User: What surface of the target, 4-carboxymuconolactone decarboxylase, does this nanobody cover?

Advisor: A mostly helical patch, where exposed hydrophobic side chains lie among charged ones, many of them glutamates. The structures and binding changes discussed here all come from computation, with nothing measured in the lab.

User: Here is the target: MTEDEAHATLRARGRQEMREILGAPFTEAHDAATTPFTAPVAALVEEMAYASLWTRPHLDRKQRSLITLAMLCALNHPEELRIHLVAALNNGCTADEIREVFTHAVAYCGFPSAIDALRMAEAVLKEEGKL

And the starting nanobody: QVQLQESGGGLVQPGGSLRLSCAASGRLKSSHLASWFRQAPGKEREFVATALWSPSYTFYADSVQGRFTVSRDNAKNTVYLQMNSLKPEDTAVYYCAISRMVSDSSENAYWGQGTQVTVSS

A model of the two together, with the target as the first chain:
């Protein structure tokens, strides 16, 4: 197997994991929108995050979603947080579990970050019929 | 159950502009992807652009990057495609599609009936 073939295999696996975690429409739009300028980062997202990290043992997709929400809250990435809130529901996270992630974040990220994340979570949960 | 109606198509000269609209009968949620596709005669339907709920999250096919802008007005349940610097190869029927982000397939989207865009002298 050449190095190029190994990377292509990982990218294909990563796209499949993205379909399962984020959904087929998001993944297809992401793939269709990739340009020569954005391709290196898109490939790393597929190969590293989805093919190589989301597939690791000992934490399932639900647990990985809750961890991802906490990190995006702490680092203040609201656009990514919204995407991963939808993904967390798809991966079986409940409204109560999501609330508890951001409630816990008060102690470690401070009130402004946790409150912002809670407000976004409430909006997403209402839109999805989970509140 | 969402019904979609496209409008704004027509005949335009090369270099011209058109703005397509897609009115949705139901509420557009932040978990919805709002997409534009197009199909020229004898060709397969191809991706044009997608908008998530945020202006920061838009995706474009390479062939339209920099010329087309997708947007959505969630208060009006309407998706727009601003098409500038139109070329003859942009001639196609343009379709609006709304899908849930986490759907198993893009084919499970709600589709409009399409609006014709013709770019010729």
């Amino acid at each position: 197997m050449t190095e190029d073939e190994a990377h292509a295999t990982l990218r294909a696996r990563g796209r499949q994991e993205m379909r399962e975690i984020l959904g087929a429409p998001f993944t297809e739009a992401h793939d269709a929108a990739t340009t020569p300028f954005t391709a290196p980062v898109a490939a790393l997202v597929e190969e590293m995050a989805y093919a190589s990290l989301w597939t690791r043992p000992h934490l399932d997709r639900k647990q990985r979603s809750l961890i991802t929400l906490a990190m995006l809250c702490a680092l203040n990435h609201p656009e990514e947080l919204r995407i991963h809130l939808v993904a967390a529901l798809n991966n079986g996270c409940t409204a109560d579990e999501i609330r508890e992630v951001f409630t816990h974040a008060v102690a470690y990220c401070g009130f402004p970050s946790a409150i912002d994340a809670l407000r976004m979570a409430e909006a997403v949960l209402k839109e999805e019929g989970k509140l | 159950q969402v019904q979609l109606q496209e409008s704004g198509g027509g005949l335009v000269q090369p270099g011209g502009s058109l703005r397509l609209s897609c009115a949705a009968s139901g509420r557009l949620k932040s978990s919805h992807l709002a997409s534009w596709f197009r199909q020229a005669p004898g060709k397969e339907r191809e991706f044009v652009a997608t908008a998530l709920w945020s202006p920061s999250y838009t995706f474009y096919a390479d062939s339209v990057q920099g010329r087309f802008t997708v947007s959505r007005d969630n208060a009006k349940n309407t998706v727009y495609l601003q098409m500038n610097s139109l070329k003859p190869e942009d001639t196609a029927v343009y379709y609006c599609a709304i899908s849930r982000m986490v759907s198993d397939s893009s084919e499970n989207a709600y589709w409009g009936q399409g609006t014709q865009v013709t770019v010729s002298s």

Residues are numbered sequentially along each chain, with no antibody numbering scheme. How do Ser99Leu and Ser105Trp, together in the binder's CDR3, change affinity?

Advisor: They probably lower it. Originally, Ser99 rests against the target's Pro25, while Ser105 grazes Ala24 and Pro25. The candidate has no reliable modelled pose. The larger side chains may crowd this spot, but neither can be blamed individually.

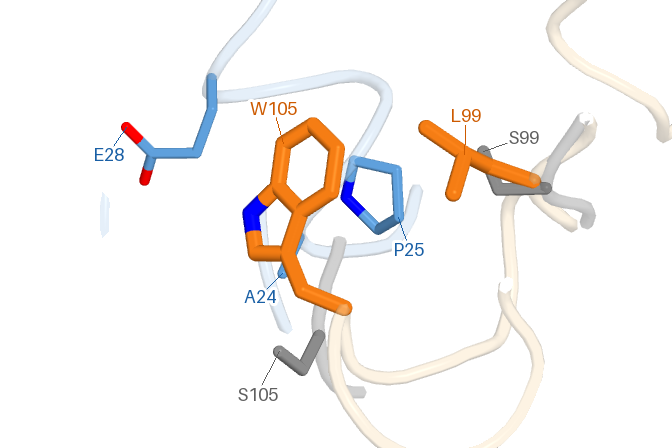
Ser99Leu and Ser105Trp near target Ala24, Pro25 and Glu28, with old side chains in gray, new ones in orange and target residues in blue. These views use one predicted model apiece and draw its polar contacts as dashes; the text goes by what most predictions agree on, which may be fewer bonds.

User: Is Trp53Tyr, in CDR2, an improvement over the parent, the best design so far?

Advisor: Yes, a predicted improvement, and it is carried forward. Either ring lies against the target's Arg82, and the binder's Arg27 gains a salt bridge to Glu127. The smaller ring may let the binder settle differently, though the local contact alone doesn't explain the gain.

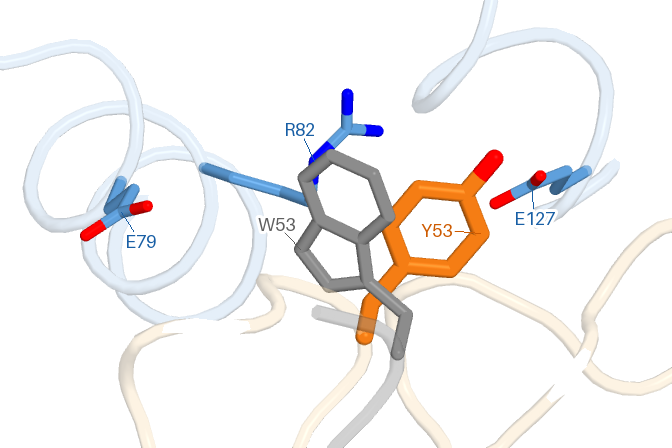
Trp53Tyr with target Glu79, Arg82 and Glu127.

User: Is the candidate with Tyr57Arg in CDR2 and Ser99Ala in CDR3 a poorer binder than the parent?

Advisor: No, it is predicted to bind better, so both mutations stay. Tyr57 contacts the target's Glu79, Glu80 and Ile83, hydrogen-bonding to Glu80. Arginine gives up Ile83 but keeps Glu79 and forms a salt bridge with Glu80. Ala99 meets Pro25 as serine does. A positive charge plausibly suits those glutamates, but the two mutations' contributions can't be separated.

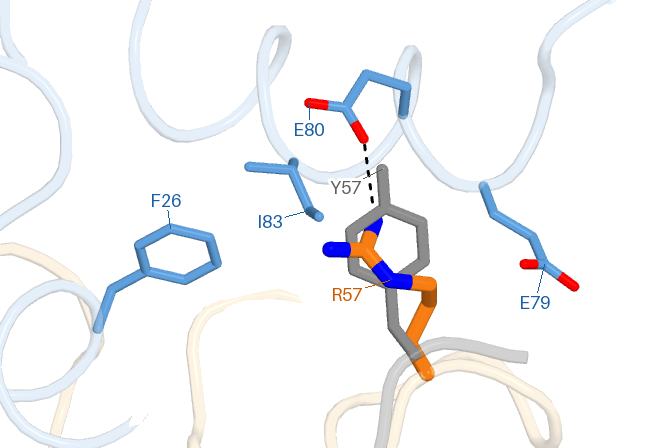
Tyr57Arg with target Phe26, Glu79, Glu80 and Ile83.

User: What does Ser56Asp, in CDR2, do to affinity?

Advisor: It probably lowers it. Serine hydrogen-bonds to the target's Glu79. Aspartate instead brings a negative charge close to that carboxylate, likely trading attraction for repulsion.

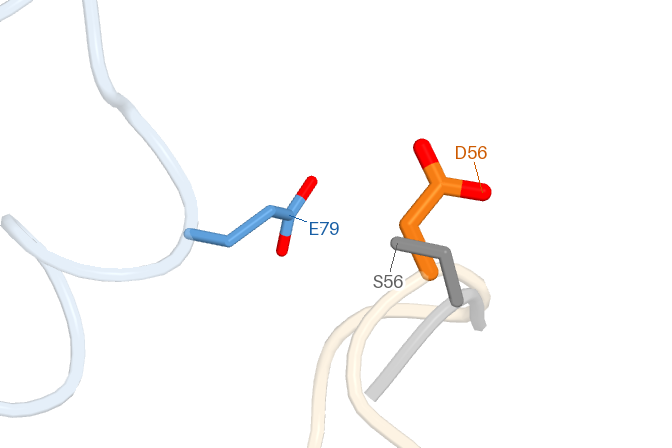
Ser56Asp with target Glu79.

User: Does Met101Trp, in CDR3, improve on the parent?

Advisor: No, the prediction is a step backward. Methionine nestles against the target's Phe26, Ile83 and Val86. Tryptophan keeps these and adds Leu22, but the binder's Lys29 loses its packing against Glu127. A rigid, bulky ring may shift the binder where flexible methionine adapts.

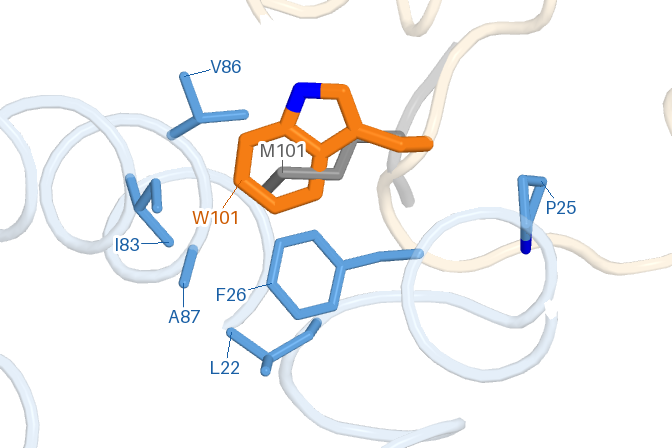
Met101Trp with target Leu22, Pro25, Phe26, Ile83, Val86 and Ala87.

User: Does Val102Ser, next along CDR3, make a poorer binder?

Advisor: No, a better one by prediction, and it becomes the parent. Valine sits against the target's Leu22 and Asn90, whereas serine only brushes Arg19, Leu22, Gly23, Ala24 and Asn90. These lighter contacts offer no clear explanation, though a small polar residue may ease the loop's fit.

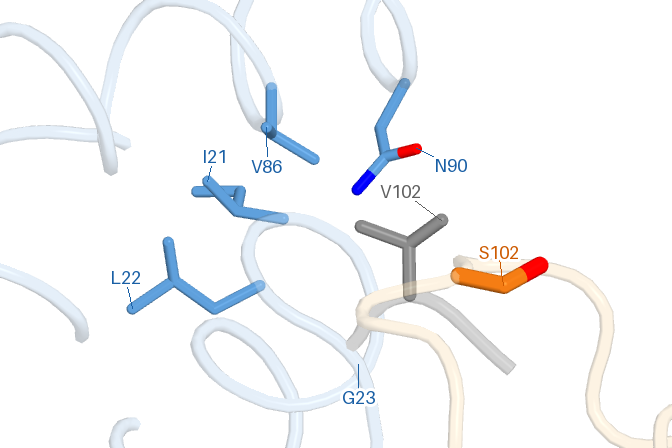
Val102Ser with target Ile21, Leu22, Gly23, Val86 and Asn90.

User: How does Ser56Asp affect affinity in this parent?

Advisor: It probably lowers it here too. Serine's hydrogen bond to the target's Glu79 goes, and aspartate finds no stable partner. The binder's Met101 gains a backbone hydrogen bond with Phe26, but its Ser30 loses one to Arg82.

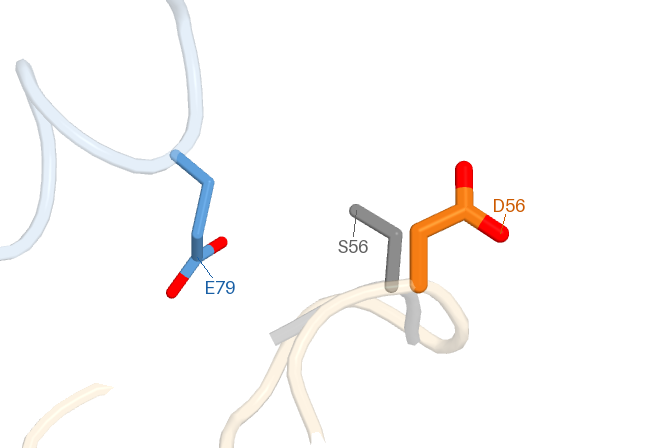
Ser56Asp with target Glu79.

User: Is Ser31Ala, in CDR1, an improvement?

Advisor: No, it is computed to be on par, so serine stays. Alanine preserves the contact with the target's Val86 but cannot hydrogen-bond to Glu128. That bond seems dispensable, perhaps because water can satisfy the glutamate instead.

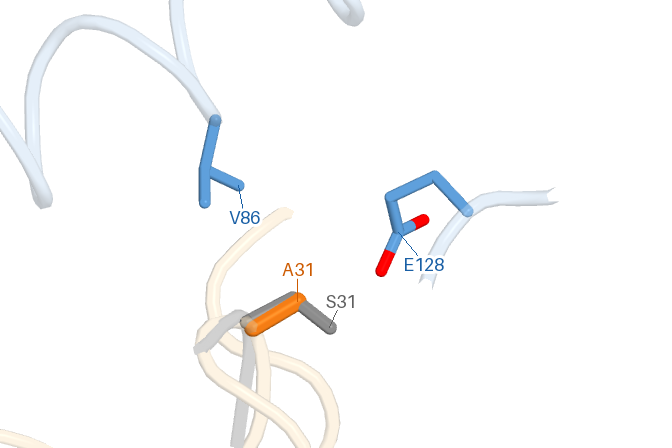
Ser31Ala with target Val86 and Glu128.

User: Is the Ser56Val candidate a poorer binder than the parent?

Advisor: Yes, it is predicted to be much poorer. Valine has no hydroxyl to offer the target's Glu79 and makes no lasting contact. Since an uncharged replacement also suffers, repulsion is probably only part of aspartate's trouble, and the hydrogen bond itself seems to matter.

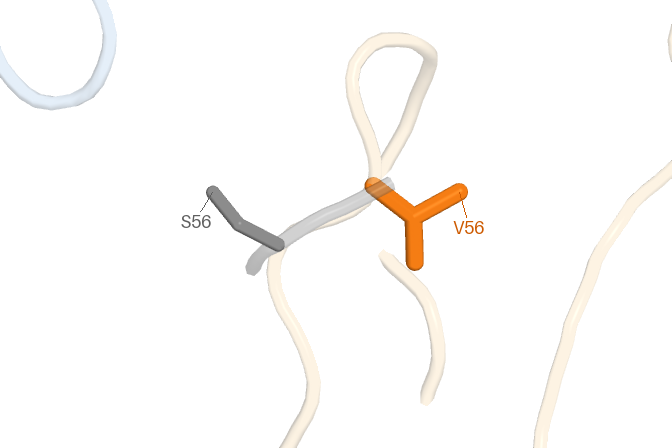
Ser56Val, with the old binder laid onto the new pose and no target residue close enough to be drawn.

User: How does Phe59His, in CDR2, change affinity?

Advisor: It probably lowers it sharply. Phenylalanine spans the target's Phe26, Ala29, His30 and Ala33. Histidine retains only Ala33, and the binder's framework Asp62 loses touch with Thr35. The smaller, more polar ring likely covers this largely nonpolar surface poorly.

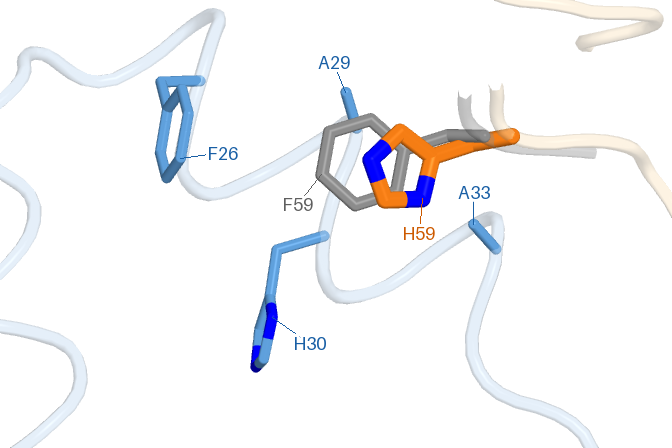
Phe59His with target Phe26, Ala29, His30 and Ala33.

User: Is Ser103Asn, in CDR3, an improvement over the parent?

Advisor: Yes, it is expected to bind better and is carried forward. Serine only skims the target's Arg19, Glu20 and Asn90. Asparagine fits against Glu20 and Asn90 and hydrogen-bonds to the backbone of both, so its longer reach and amide group plausibly anchor the loop.

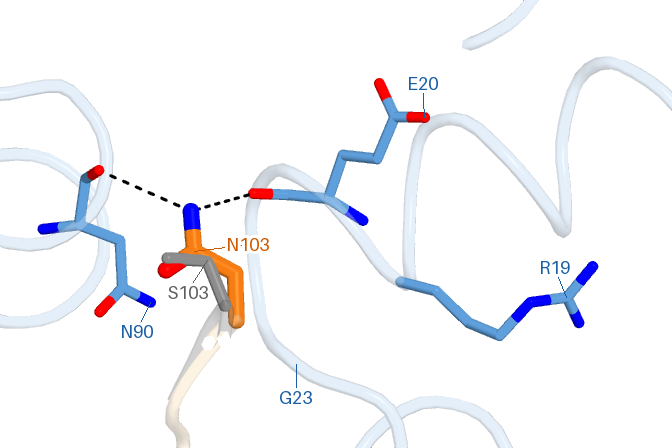
Ser103Asn with target Arg19, Glu20, Gly23 and Asn90.

User: Does Ser56Thr give a poorer binder?

Advisor: No, the predictions make it equivalent, and the parent stands. Threonine keeps the hydrogen bond to the target's Glu79, and the binder's Ser54 adds another. Threonine is shaped much like valine, so their different outcomes point to the hydroxyl as the useful feature.

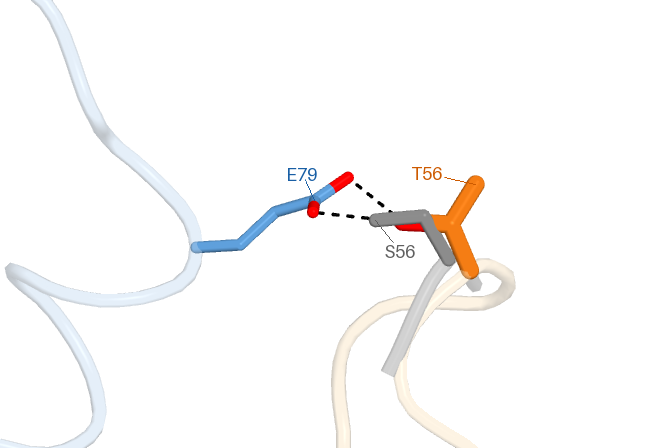
Ser56Thr with target Glu79.

User: What does Leu33Lys, in CDR1, do to affinity?

Advisor: It probably lowers it greatly. Leucine leans on the target's Phe26, while the lysine candidate has no dependable pose from which to read contacts. Burying a charge against that hydrophobic ring would likely be costly.

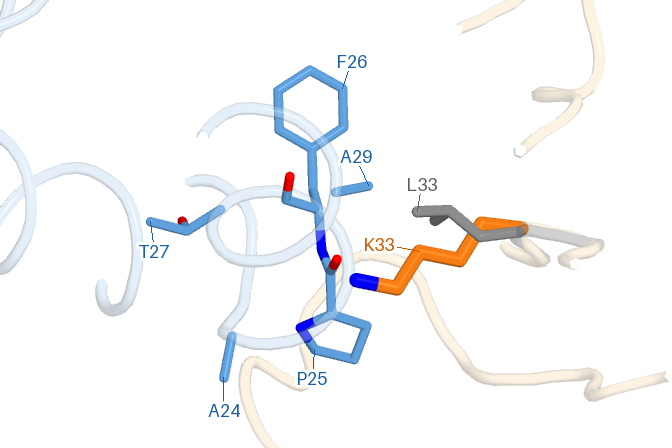
Leu33Lys, laid onto the earlier design's pose, with target Ala24, Pro25, Phe26, Thr27 and Ala29.

User: Does Arg27Lys, also in CDR1, improve on the parent?

Advisor: No, it is predicted to be about level, so arginine remains. The salt bridge to the target's Glu127 dwindles to a glancing contact. That bridge apparently adds little, at least when a positive charge stays nearby.

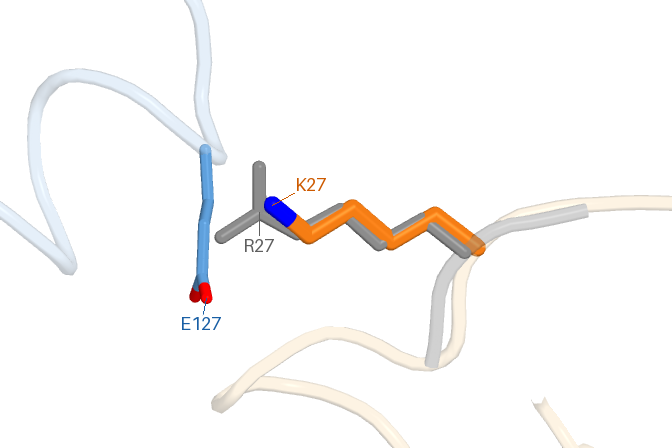
Arg27Lys with target Glu127.

User: Is Phe59His a poorer binder than the current parent, which carries Asn103?

Advisor: Yes, poorer in the prediction, though less severely than before. Histidine again holds only the target's Ala33, giving up Phe26, Ala29 and His30, and the binder's Met101 comes away from Ile83. The repeated loss suggests that this surface needs a broad hydrophobic ring.

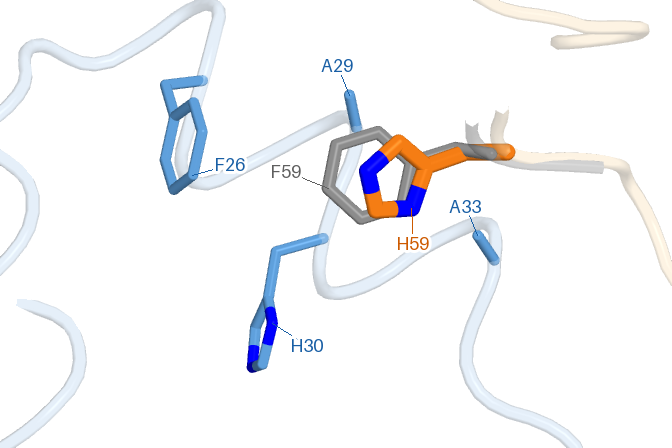
Phe59His with target Phe26, Ala29, His30 and Ala33.

User: How does Leu33Phe change affinity?

Advisor: It probably lowers it by a wide margin. Phenylalanine extends leucine's contact with the target's Phe26 to Pro25 and Ala29, and the binder's Ser102 gains a backbone hydrogen bond with Leu22. However, the binder's Thr50 loses Ala29, Phe59 loses Phe26, and Arg27 loses its salt bridge to Glu127. The ring seems to displace its neighbours. Taken with lysine, this suggests that both size and nonpolar character matter here.

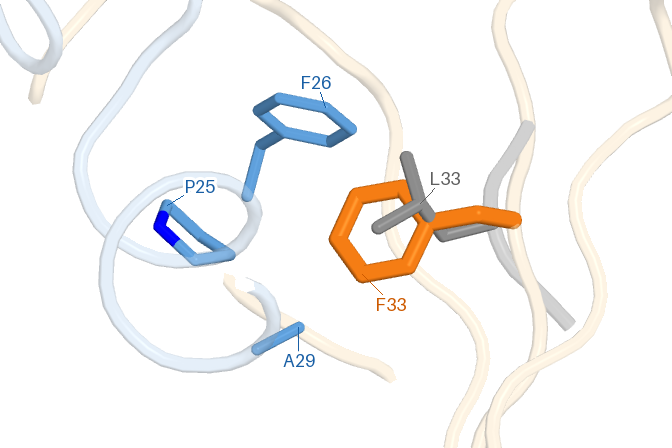
Leu33Phe with target Pro25, Phe26 and Ala29.

User: Which design is best overall?

Advisor: The one carrying Trp53Tyr, Tyr57Arg, Ser99Ala, Val102Ser and Ser103Asn. It is predicted to bind far better than the start, and its interface is modelled with confidence.

Its sequence is: QVQLQESGGGLVQPGGSLRLSCAASGRLKSSHLASWFRQAPGKEREFVATALYSPSRTFYADSVQGRFTVSRDNAKNTVYLQMNSLKPEDTAVYYCAIARMSNDSSENAYWGQGTQVTVSS

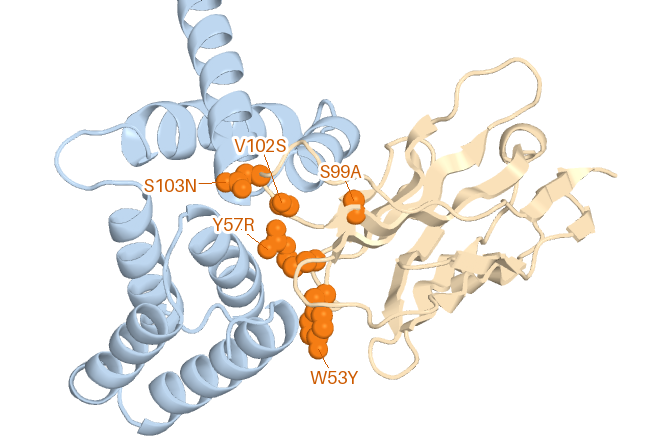
The whole final complex, with the target in pale blue, the binder in pale orange and side chains that differ from the start as orange spheres.

User: So what does this target want from a binder?

Advisor: The predictions favor a closely fitted hydrophobic centre, with the binder's Leu33, Leu52, Phe59 and Met101 gathered around the target's Phe26 and Ile83. They disfavor extra bulk at 33 or 101, a charge at 33 and a polar ring at 59, even when a mutation adds contacts.

Around that centre, they favor a small hydroxyl side chain at binder position 56 for the target's Glu79, avoiding aspartate and valine. They also favor tyrosine at 53 against Arg82, serine at 102, and an amide at 103 to reach the target's backbone. Arg57, facing Glu80, and Ala99 are supported only as a pair, just as leucine at 99 and tryptophan at 105 are disfavored only together. Binder positions 27 and 31 appear more forgiving, tolerating lysine and alanine respectively.